# Mutating a minibinder against nicotinamide-nucleotide amidase

Our target is nicotinamide-nucleotide amidase from Sphingobacterium.

Target sequence: MKRKIDEPAMHRCGEYLAERGLKLMCAESMTAGFLSSTWALEVCSGNYYLGSIVCYDDSIKKNLLGIPQSILDAHTAESIETTLALVEGLEKLVADADVYVAVTGLAFDSPNPNQHRPVGTVYYVFSYRGKRKVFEKHFEGNAGAILIQTCNSIYADLYKWIQQFN

Starting binder: VTEEERRKAQLLLLHVQFARIDLLSARRKGDPDEIAEAEEDLEEAEEEFSEFLADNPGLADLYAR

Backbone model:
């Protein structure tokens, strides 16, 4: 695989969080535990990383994170609306974190006939002390390449975004 | 075995898994050129992981199971 996890970007983001005592909590769907794995592998992770909810199936989004079925019906599981609702649910579930990240998207074709977004479409949302930032990305390549680009994009965007508030 | 060596081995193994997912995706599409490239990428990831383990015998025991 030509693409790799951007270890410098991952470390810059993790070091920033650790040095400021900020706690990170994540909800991930399409990344299916891979985003969590990369956070856990970052050398400073013990100082900031609380954990993740892998909300791959809609039942976990609904039952654990409180996503209304109406959002899933109207927007699908891979949407800005669902991703924002995941962050909101995560904030309620783990109220004592500082930084929240949620991600949805399409690494493979969706079996859902109502999903019309192309493969490579990724949404992620950051939250920090009530401030939120929504991202929509479009990555090329096969599923593994899409997952790597998603992780790398999150590291870079979170590092850039969070610095504005400190 | 140092913490840094252990984390590097886990990251290299994670890259093997990304290459496997990429190969699965290429096979579903059915493009022979994409499949061949993904197979080569997987082999390269596996070689990098295996070479790192060979250079760090204490780690090899953890992954030899």
């Amino acid at each position: 695989m030509k693409r790799k996890i951007d270890e410098p970007a991952m470390h810059r983001c993790g070091e920033y969080l650790a040095e400021r005592g900020l706690k990170l909590m994540c909800a991930e769907s399409m990344t299916a535990g891979f985003l969590s794995s990369t956070w856990a592998l970052e050398v400073c992770s013990g100082n900031y990383y609380l954990g993740s909810i892998v909300c791959y199936d809609d039942s976990i989004k609904k039952n654990l994170l409180g996503i209304p079925q109406s959002i899933l019906d109207a927007h699908t599981a891979e949407s800005i609306e669902t991703t924002l609702a995941l962050v909101e649910g995560l904030e309620k579930l783990v109220a004592d974190a500082d930084v929240y990240v949620a991600v949805t998207g399409l690494a493979f074709d969706s079996p859902n006939p109502n999903q019309h977004r192309p493969v490579g479409t990724v949404y992620y949302v950051f939250s920090y002390r009530g401030k939120r930032k929504v991202f929509e990305k479009h990555f090329e390549g096969n599923a593994g390449a899409i997952l790597i680009q998603t992780c790398n994009s999150i590291y870079a965007d979170l590092y850039k975004w969070i610095q504005q508030f400190n | 075995v140092t913490e840094e060596e252990r984390r590097k081995a886990q990251l290299l193994l994670l890259h093997v898994q990304f290459a496997r997912i990429d190969l699965l995706s290429a096979r579903r599409k059915g493009d022979p050129d994409e499949i061949a490239e993904a197979e080569e990428d997987l082999e390269e990831a596996e070689e990098e992981f295996s070479e790192f383990l060979a250079d760090n015998p204490g780690l090899a025991d953890l992954y030899a199971r």

Every structure and change in binding we discuss is a computed prediction, with nothing measured at the bench.

## 1. S25H

We begin on the binder's first helix, where S25 hydrogen-bonds to target N142 and the backbone of A143. S25H is predicted to bind far worse. No reliable complex emerges, but histidine may be unable to reproduce serine's short-range bonds.

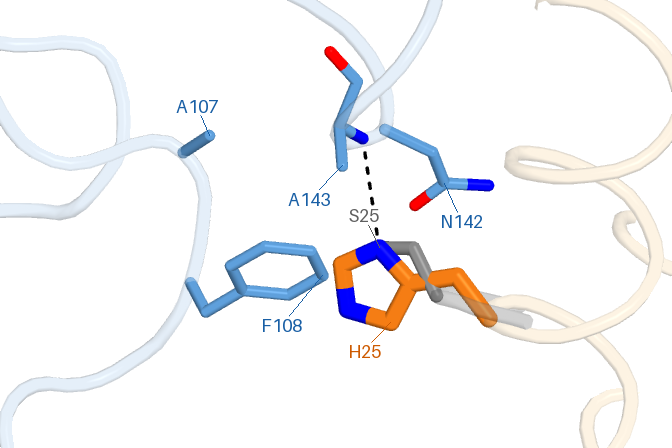
S25H beside target A107, F108, N142 and A143, with the old side chain gray, the new one orange and target residues blue. In every panel, a dashed line is a polar contact in that particular model; the description keeps to bonds found in a majority of the models.

## 2. L14K/H15Y/E37R

Binder L14 rests on target F34 and S37, H15 lies against target K4 and I5, and E37 pairs with target K2. When all three change, predicted affinity decreases sharply. Without a trustworthy structure, we cannot single out a culprit.

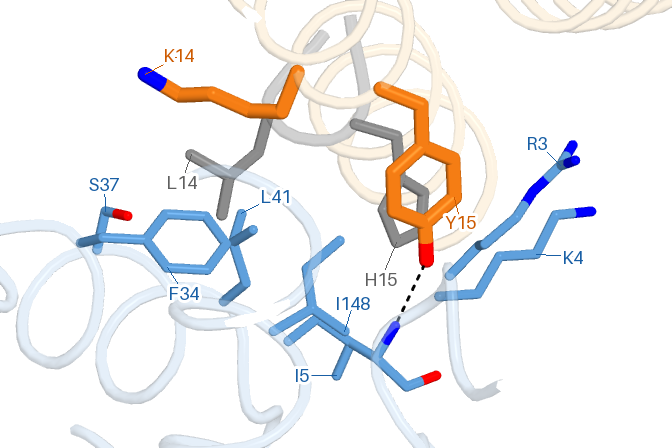
H15Y and L14K among target K4, I5, F34, S37 and L41.

## 3. H15Y/D41Q

Binder H15 also bonds to the backbone of target I5, while D41, on the second helix, touches target M1. This mutant is expected to bind about equally well, so the start remains our incumbent, the design to beat. Tyrosine keeps histidine's contacts and adds target M1, and glutamine bonds to the backbone of target K2. Losing salt bridges to target E7 and K4 may offset those gains.

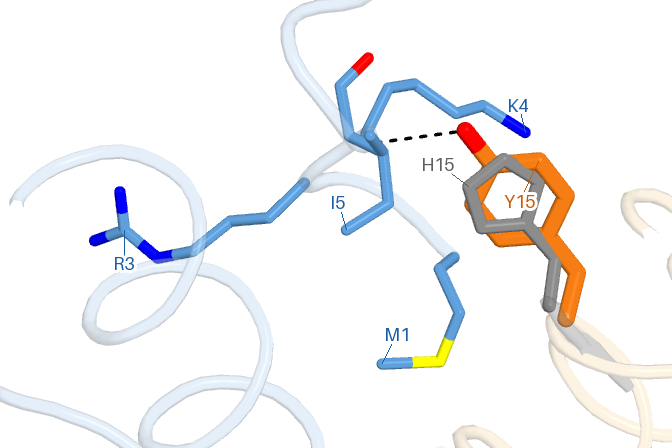
H15Y beside target M1, R3, K4 and I5.

## 4. F18L

Now consider binder F18, nestled among the target's hydrophobic M1, I5, F34, L147 and I148. F18L underperforms in silico. Leucine no longer reaches M1 or I5, and binder I21 loses target G144, suggesting that the smaller side chain underfills the site in this setting.

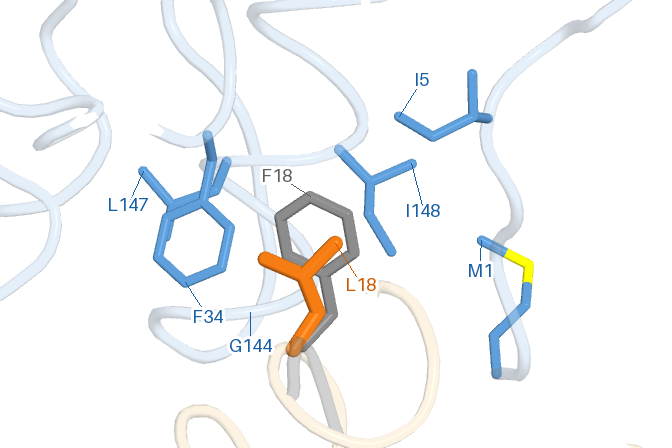
F18L amid target M1, I5, F34, L147 and I148.

## 5. R7K/Q10W/Q17W

Binder R7 bonds to the target backbone at A40, L41 and E42, while Q10 touches target L41 and Q17 target F34. The triple mutant is expected to be a much weaker binder. Lysine trades the L41 bond for one to target S45, W10 stays on L41, and W17 only grazes F34. Contacts with target A143 and L147 also vanish, so the added bulk may displace the helix.

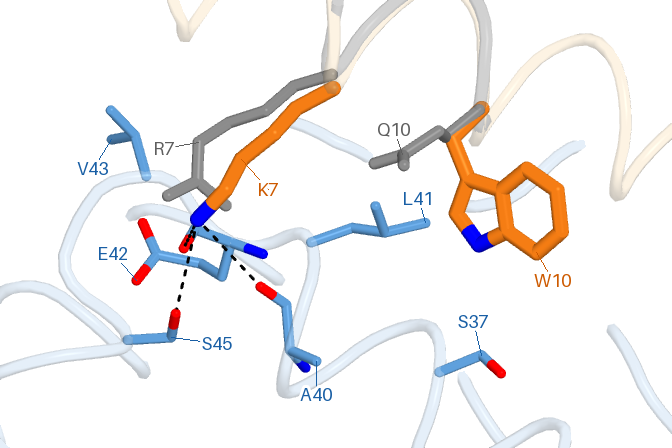
R7K and Q10W near target A40, L41, E42 and S45.

## 6. L14T/F18V/A26P

Binder L14 and F18 both cover target F34, whereas A26 hardly reaches target N142. These mutations are predicted to diminish binding greatly. The binder's placement is uncertain, but smaller, beta-branched residues could uncover F34, and proline could disrupt the helix.

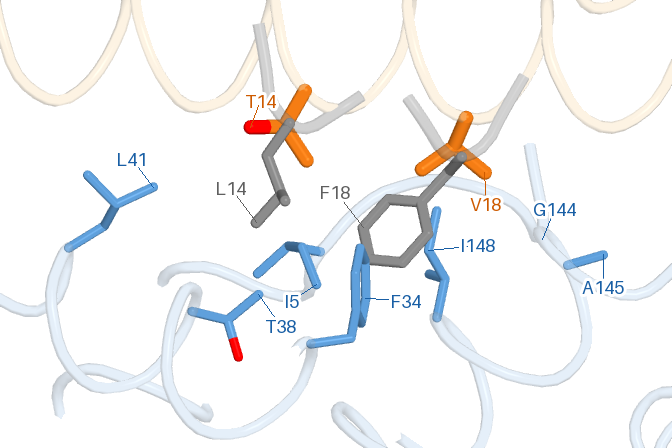
F18V and L14T facing target I5, F34, L41 and I148.

## 7. F18L/D41Q

Here we change binder F18, in the hydrophobic cluster, together with D41, beside target M1. Predicted affinity decreases. Glutamine now touches target R3, but leucine again gives up target M1 and I5. The result resembles F18L alone, which makes that mutation the likely cause.

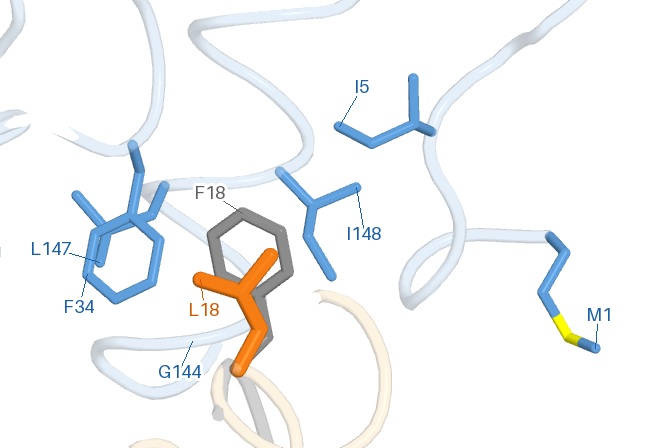
F18L with target M1, I5, F34, G144 and I148.

## 8. H15D/F18S/A26E

Binder H15 and F18 share target I5, and A26 sits at the fringe near target N142. This mutant underperforms severely in silico and yields no dependable complex. Short polar side chains at 15 and 18 probably make poor partners for a greasy surface.

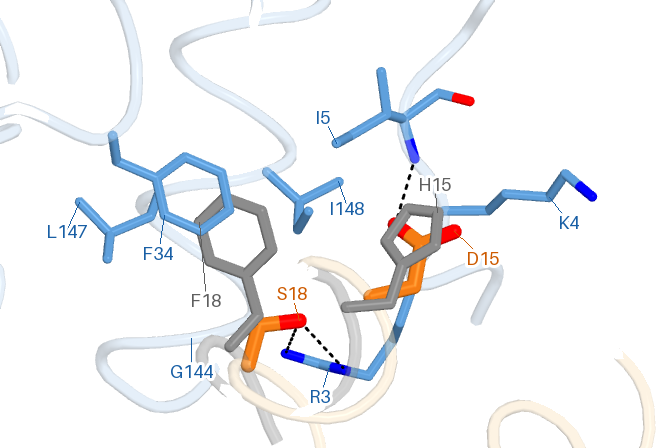
F18S and H15D near target K4, I5, F34 and I148.

## 9. Q10M/A38D

Binder Q10 leans on target L41, while A38, on the second helix, has no lasting target contact. The pair is predicted to bind much worse. Methionine retains L41 and aspartate bonds to target N142, yet binder I21 loses target L147 and S25 loses target A143. The new bond may come at the expense of the first helix's fit.

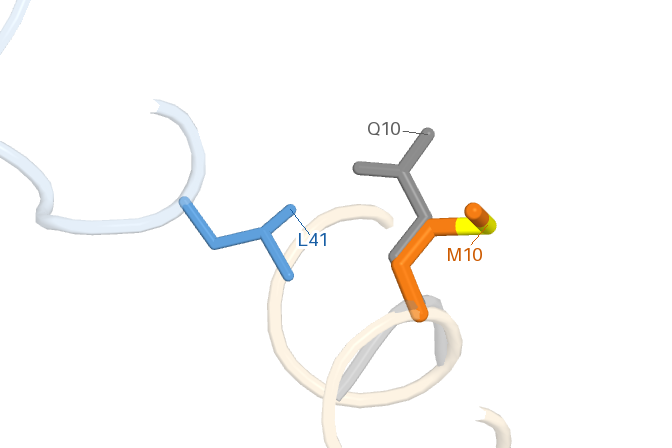
Q10M beside target L41.

## 10. A38D

What about A38D alone, replacing an alanine that stays clear of the target? Predicted affinity decreases steeply, and the binder finds no convincing position. This mutation is therefore enough to do the damage, perhaps because aspartate favors helices less than alanine and adds charge to an already acidic stretch.

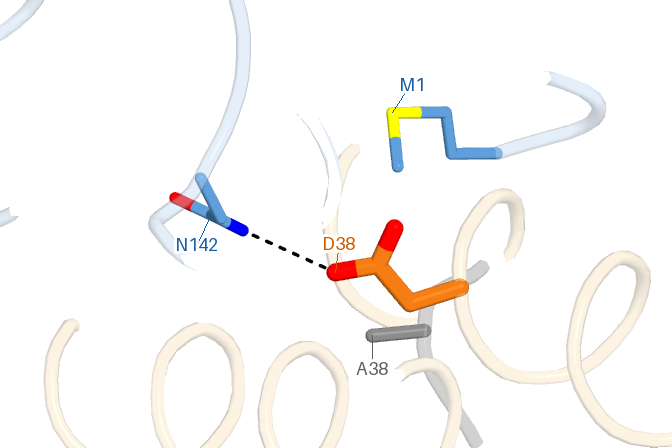
A38D with target M1 and N142.

## 11. L24Y/K29S/E34Y

Binder L24 contacts target F108, K29 bonds to target N142, and E34 brushes that same asparagine. We get a far weaker predicted binder, with no clear binding geometry. Losing lysine's reach or accommodating the tyrosines could be responsible.

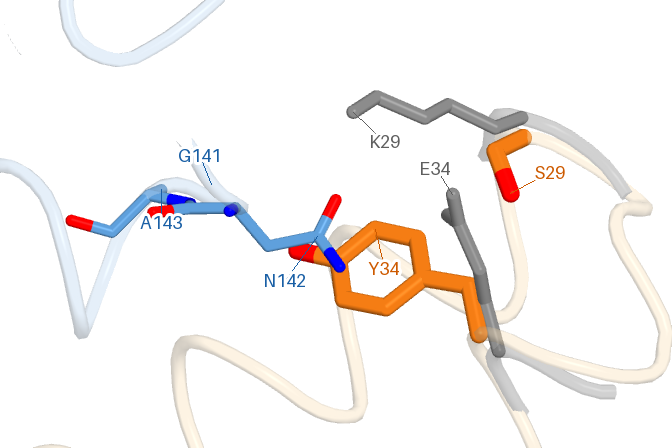
K29S and E34Y laid onto the incumbent's pose, near target G141, N142 and A143.

## 12. L14K/H15Y/F18L

Binder L14, H15 and F18 together cover target I5, F34 and their neighbors. This combination outperforms the start in silico and becomes the incumbent.

Lysine lies along target F34 and L41 and hydrogen-bonds to S37, a job suited to its long stem and polar tip. Tyrosine keeps the backbone bond to target I5 and reaches I148, while leucine meets target F34, G144 and I148. Binder D22 and D41 gain salt bridges to target R3, although binder I21 loses contacts.

Notice that F18L hurts alone, and L14K/H15Y fares badly alongside E37R. Perhaps the smaller leucine makes room for its new neighbors, letting the helix settle differently.

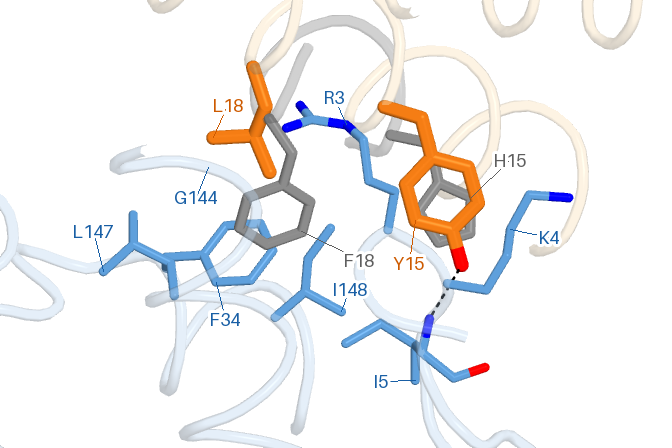
F18L and H15Y among target R3, I5, F34, G144 and I148.

## 13. T2S/D41Q

In our new incumbent, T2 has no persistent target partner and D41 pairs with target R3. T2S/D41Q is predicted to boost binding, and we carry both forward. Glutamine gives up the salt bridge but stays against R3 and bonds to target N142, while binder D22 gains a backbone bond to target A143. These bonds plausibly explain the gain, though we cannot exclude a contribution from T2S.

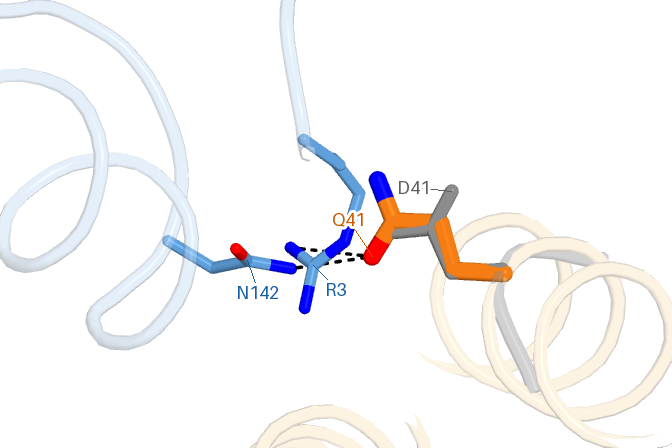
D41Q with target R3 and N142.

## 14. Y15F/L18F/E48L

Binder Y15 and L18 both touch target I148, and E48 forms a salt bridge with target K4. The mutant is expected to bind far worse, and its pose is unresolved. It removes a hydroxyl and a charge, and the restored phenylalanine may crowd binder K14, but we cannot separate these effects.

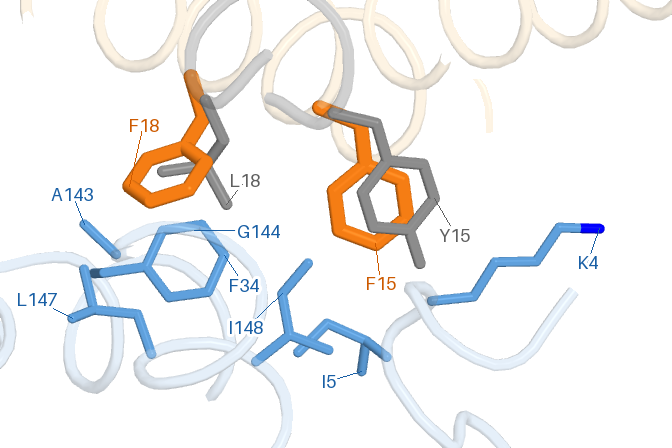
Y15F and L18F near target K4, I5, F34 and I148.

## 15. K14Y/Y15F

Binder K14 bonds to target S37, while Y15 lies against target K4, I5 and I148. Changing both is predicted to diminish binding drastically. We have no reliable contacts to inspect, though a rigid ring may not fit lysine's place, and the lost hydroxyl at 15 could matter too.

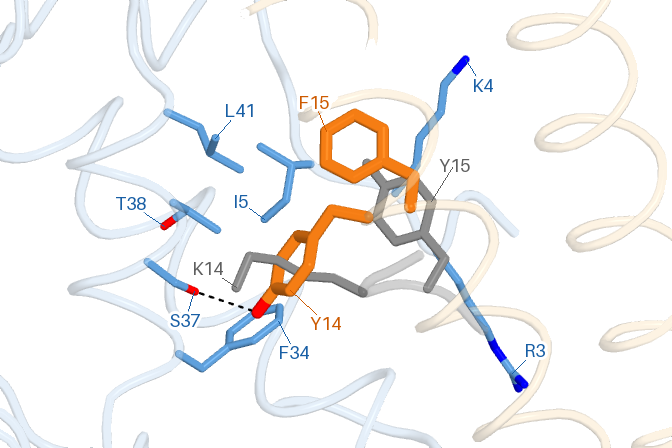
K14Y and Y15F facing target K4, I5, F34, S37 and L41.

## 16. S25L

By now, binder S25 only skims target F108. With S25L, predicted affinity is essentially unchanged, and we keep serine. Leucine makes just glancing contact with target F108 and A143, suggesting that this position has become peripheral.

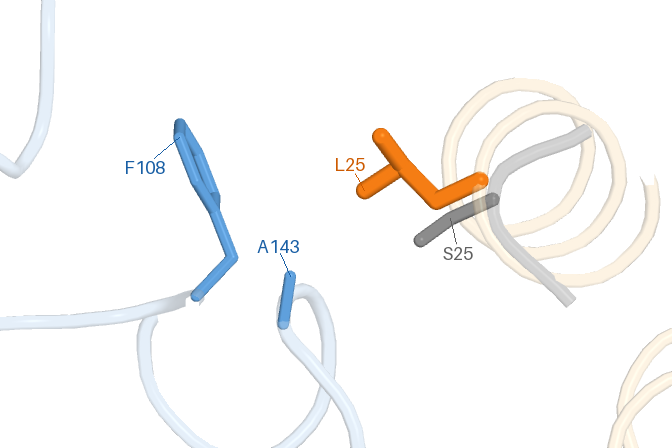
S25L near target F108 and A143.

## 17. L11Y/Y15I/D22H

Binder L11 sits among target I5, E7 and L41, and Y15 also holds I5. Binder D22 engages target R3 and the backbone of A143 and G144. This mutant underperforms heavily in silico, leaving no credible pose. Histidine would forfeit aspartate's salt bridge, and the other mutations may spoil the packing around I5.

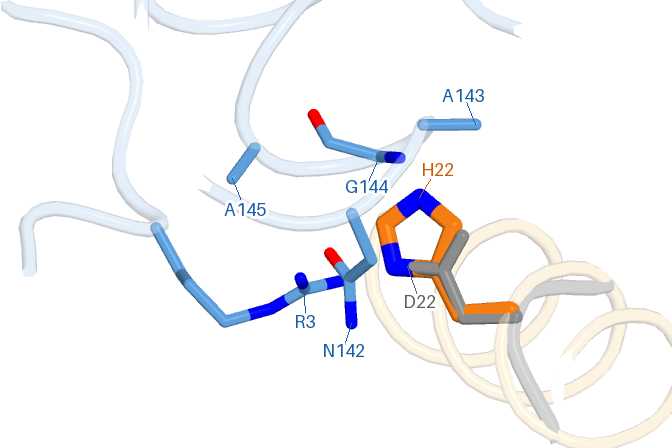
D22H laid onto the incumbent's pose, beside target R3, N142, A143 and G144.

## 18. I21M

Binder I21 now makes only faint contact with target F108. I21M is expected to be a stronger binder and takes over as incumbent. Methionine settles against target F108 and A143, probably because its longer, flexible chain spans a gap that branched isoleucine cannot.

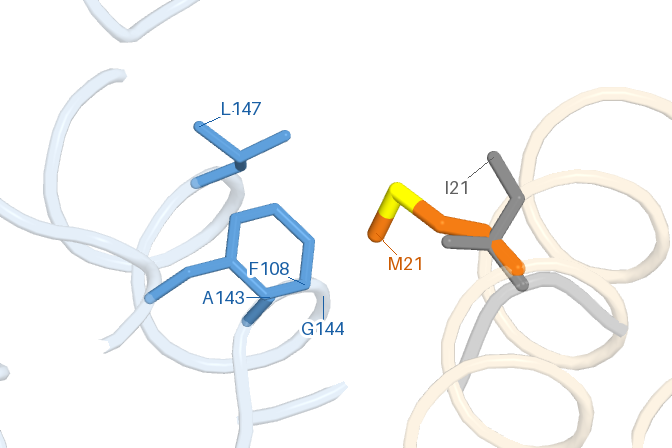
I21M among target F108, A143, G144 and L147.

## 19. Q10M/L18G

Binder Q10 touches target L41, and L18 fills the space by target F34, G144 and I148. Predicted affinity decreases dramatically, with no well-defined complex. Glycine likely leaves a cavity and loosens the helix, although Q10M is never tested alone.

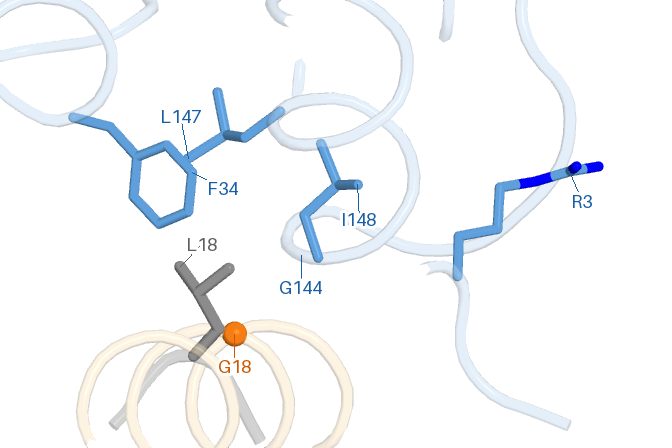
L18G facing target F34, G144, L147 and I148.

## What this target wants

The best design carries T2S/L14K/H15Y/F18L/I21M/D41Q. Its modelled interface is confident, and it is predicted to bind far better than the start.

Final binder: VSEEERRKAQLLLKYVQLARMDLLSARRKGDPDEIAEAEEQLEEAEEEFSEFLADNPGLADLYAR

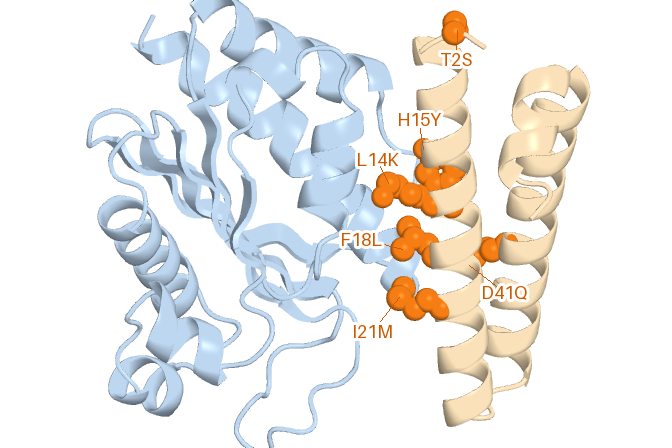
The final complex, with the target pale blue, the binder pale orange and mutated side chains as orange spheres.

The predictions favor a first helix that covers target I5, F34, L41 and I148 with binder L11, K14, Y15 and L18. The last three succeed as a set: a long chain with a polar tip, an aromatic ring and a medium-sized hydrophobe. At binder position 21, a flexible hydrophobe reaches target F108.

Around that core, they favor an acid at binder 22 for target R3 and the backbone of A143 and G144, and probably an amide at 41 for target N142. Binder K8 and E48 supply opposite charges for target E7 and K4.

They argue against aspartate at binder 38 and, in the starting design, histidine at 25. Very small or polar residues at 18 and proline within the helix also look unfavorable, though we see them only in combinations. Above all, judge each side chain with its neighbors: the same leucine at 18 lowers predicted affinity alone and belongs to the best design.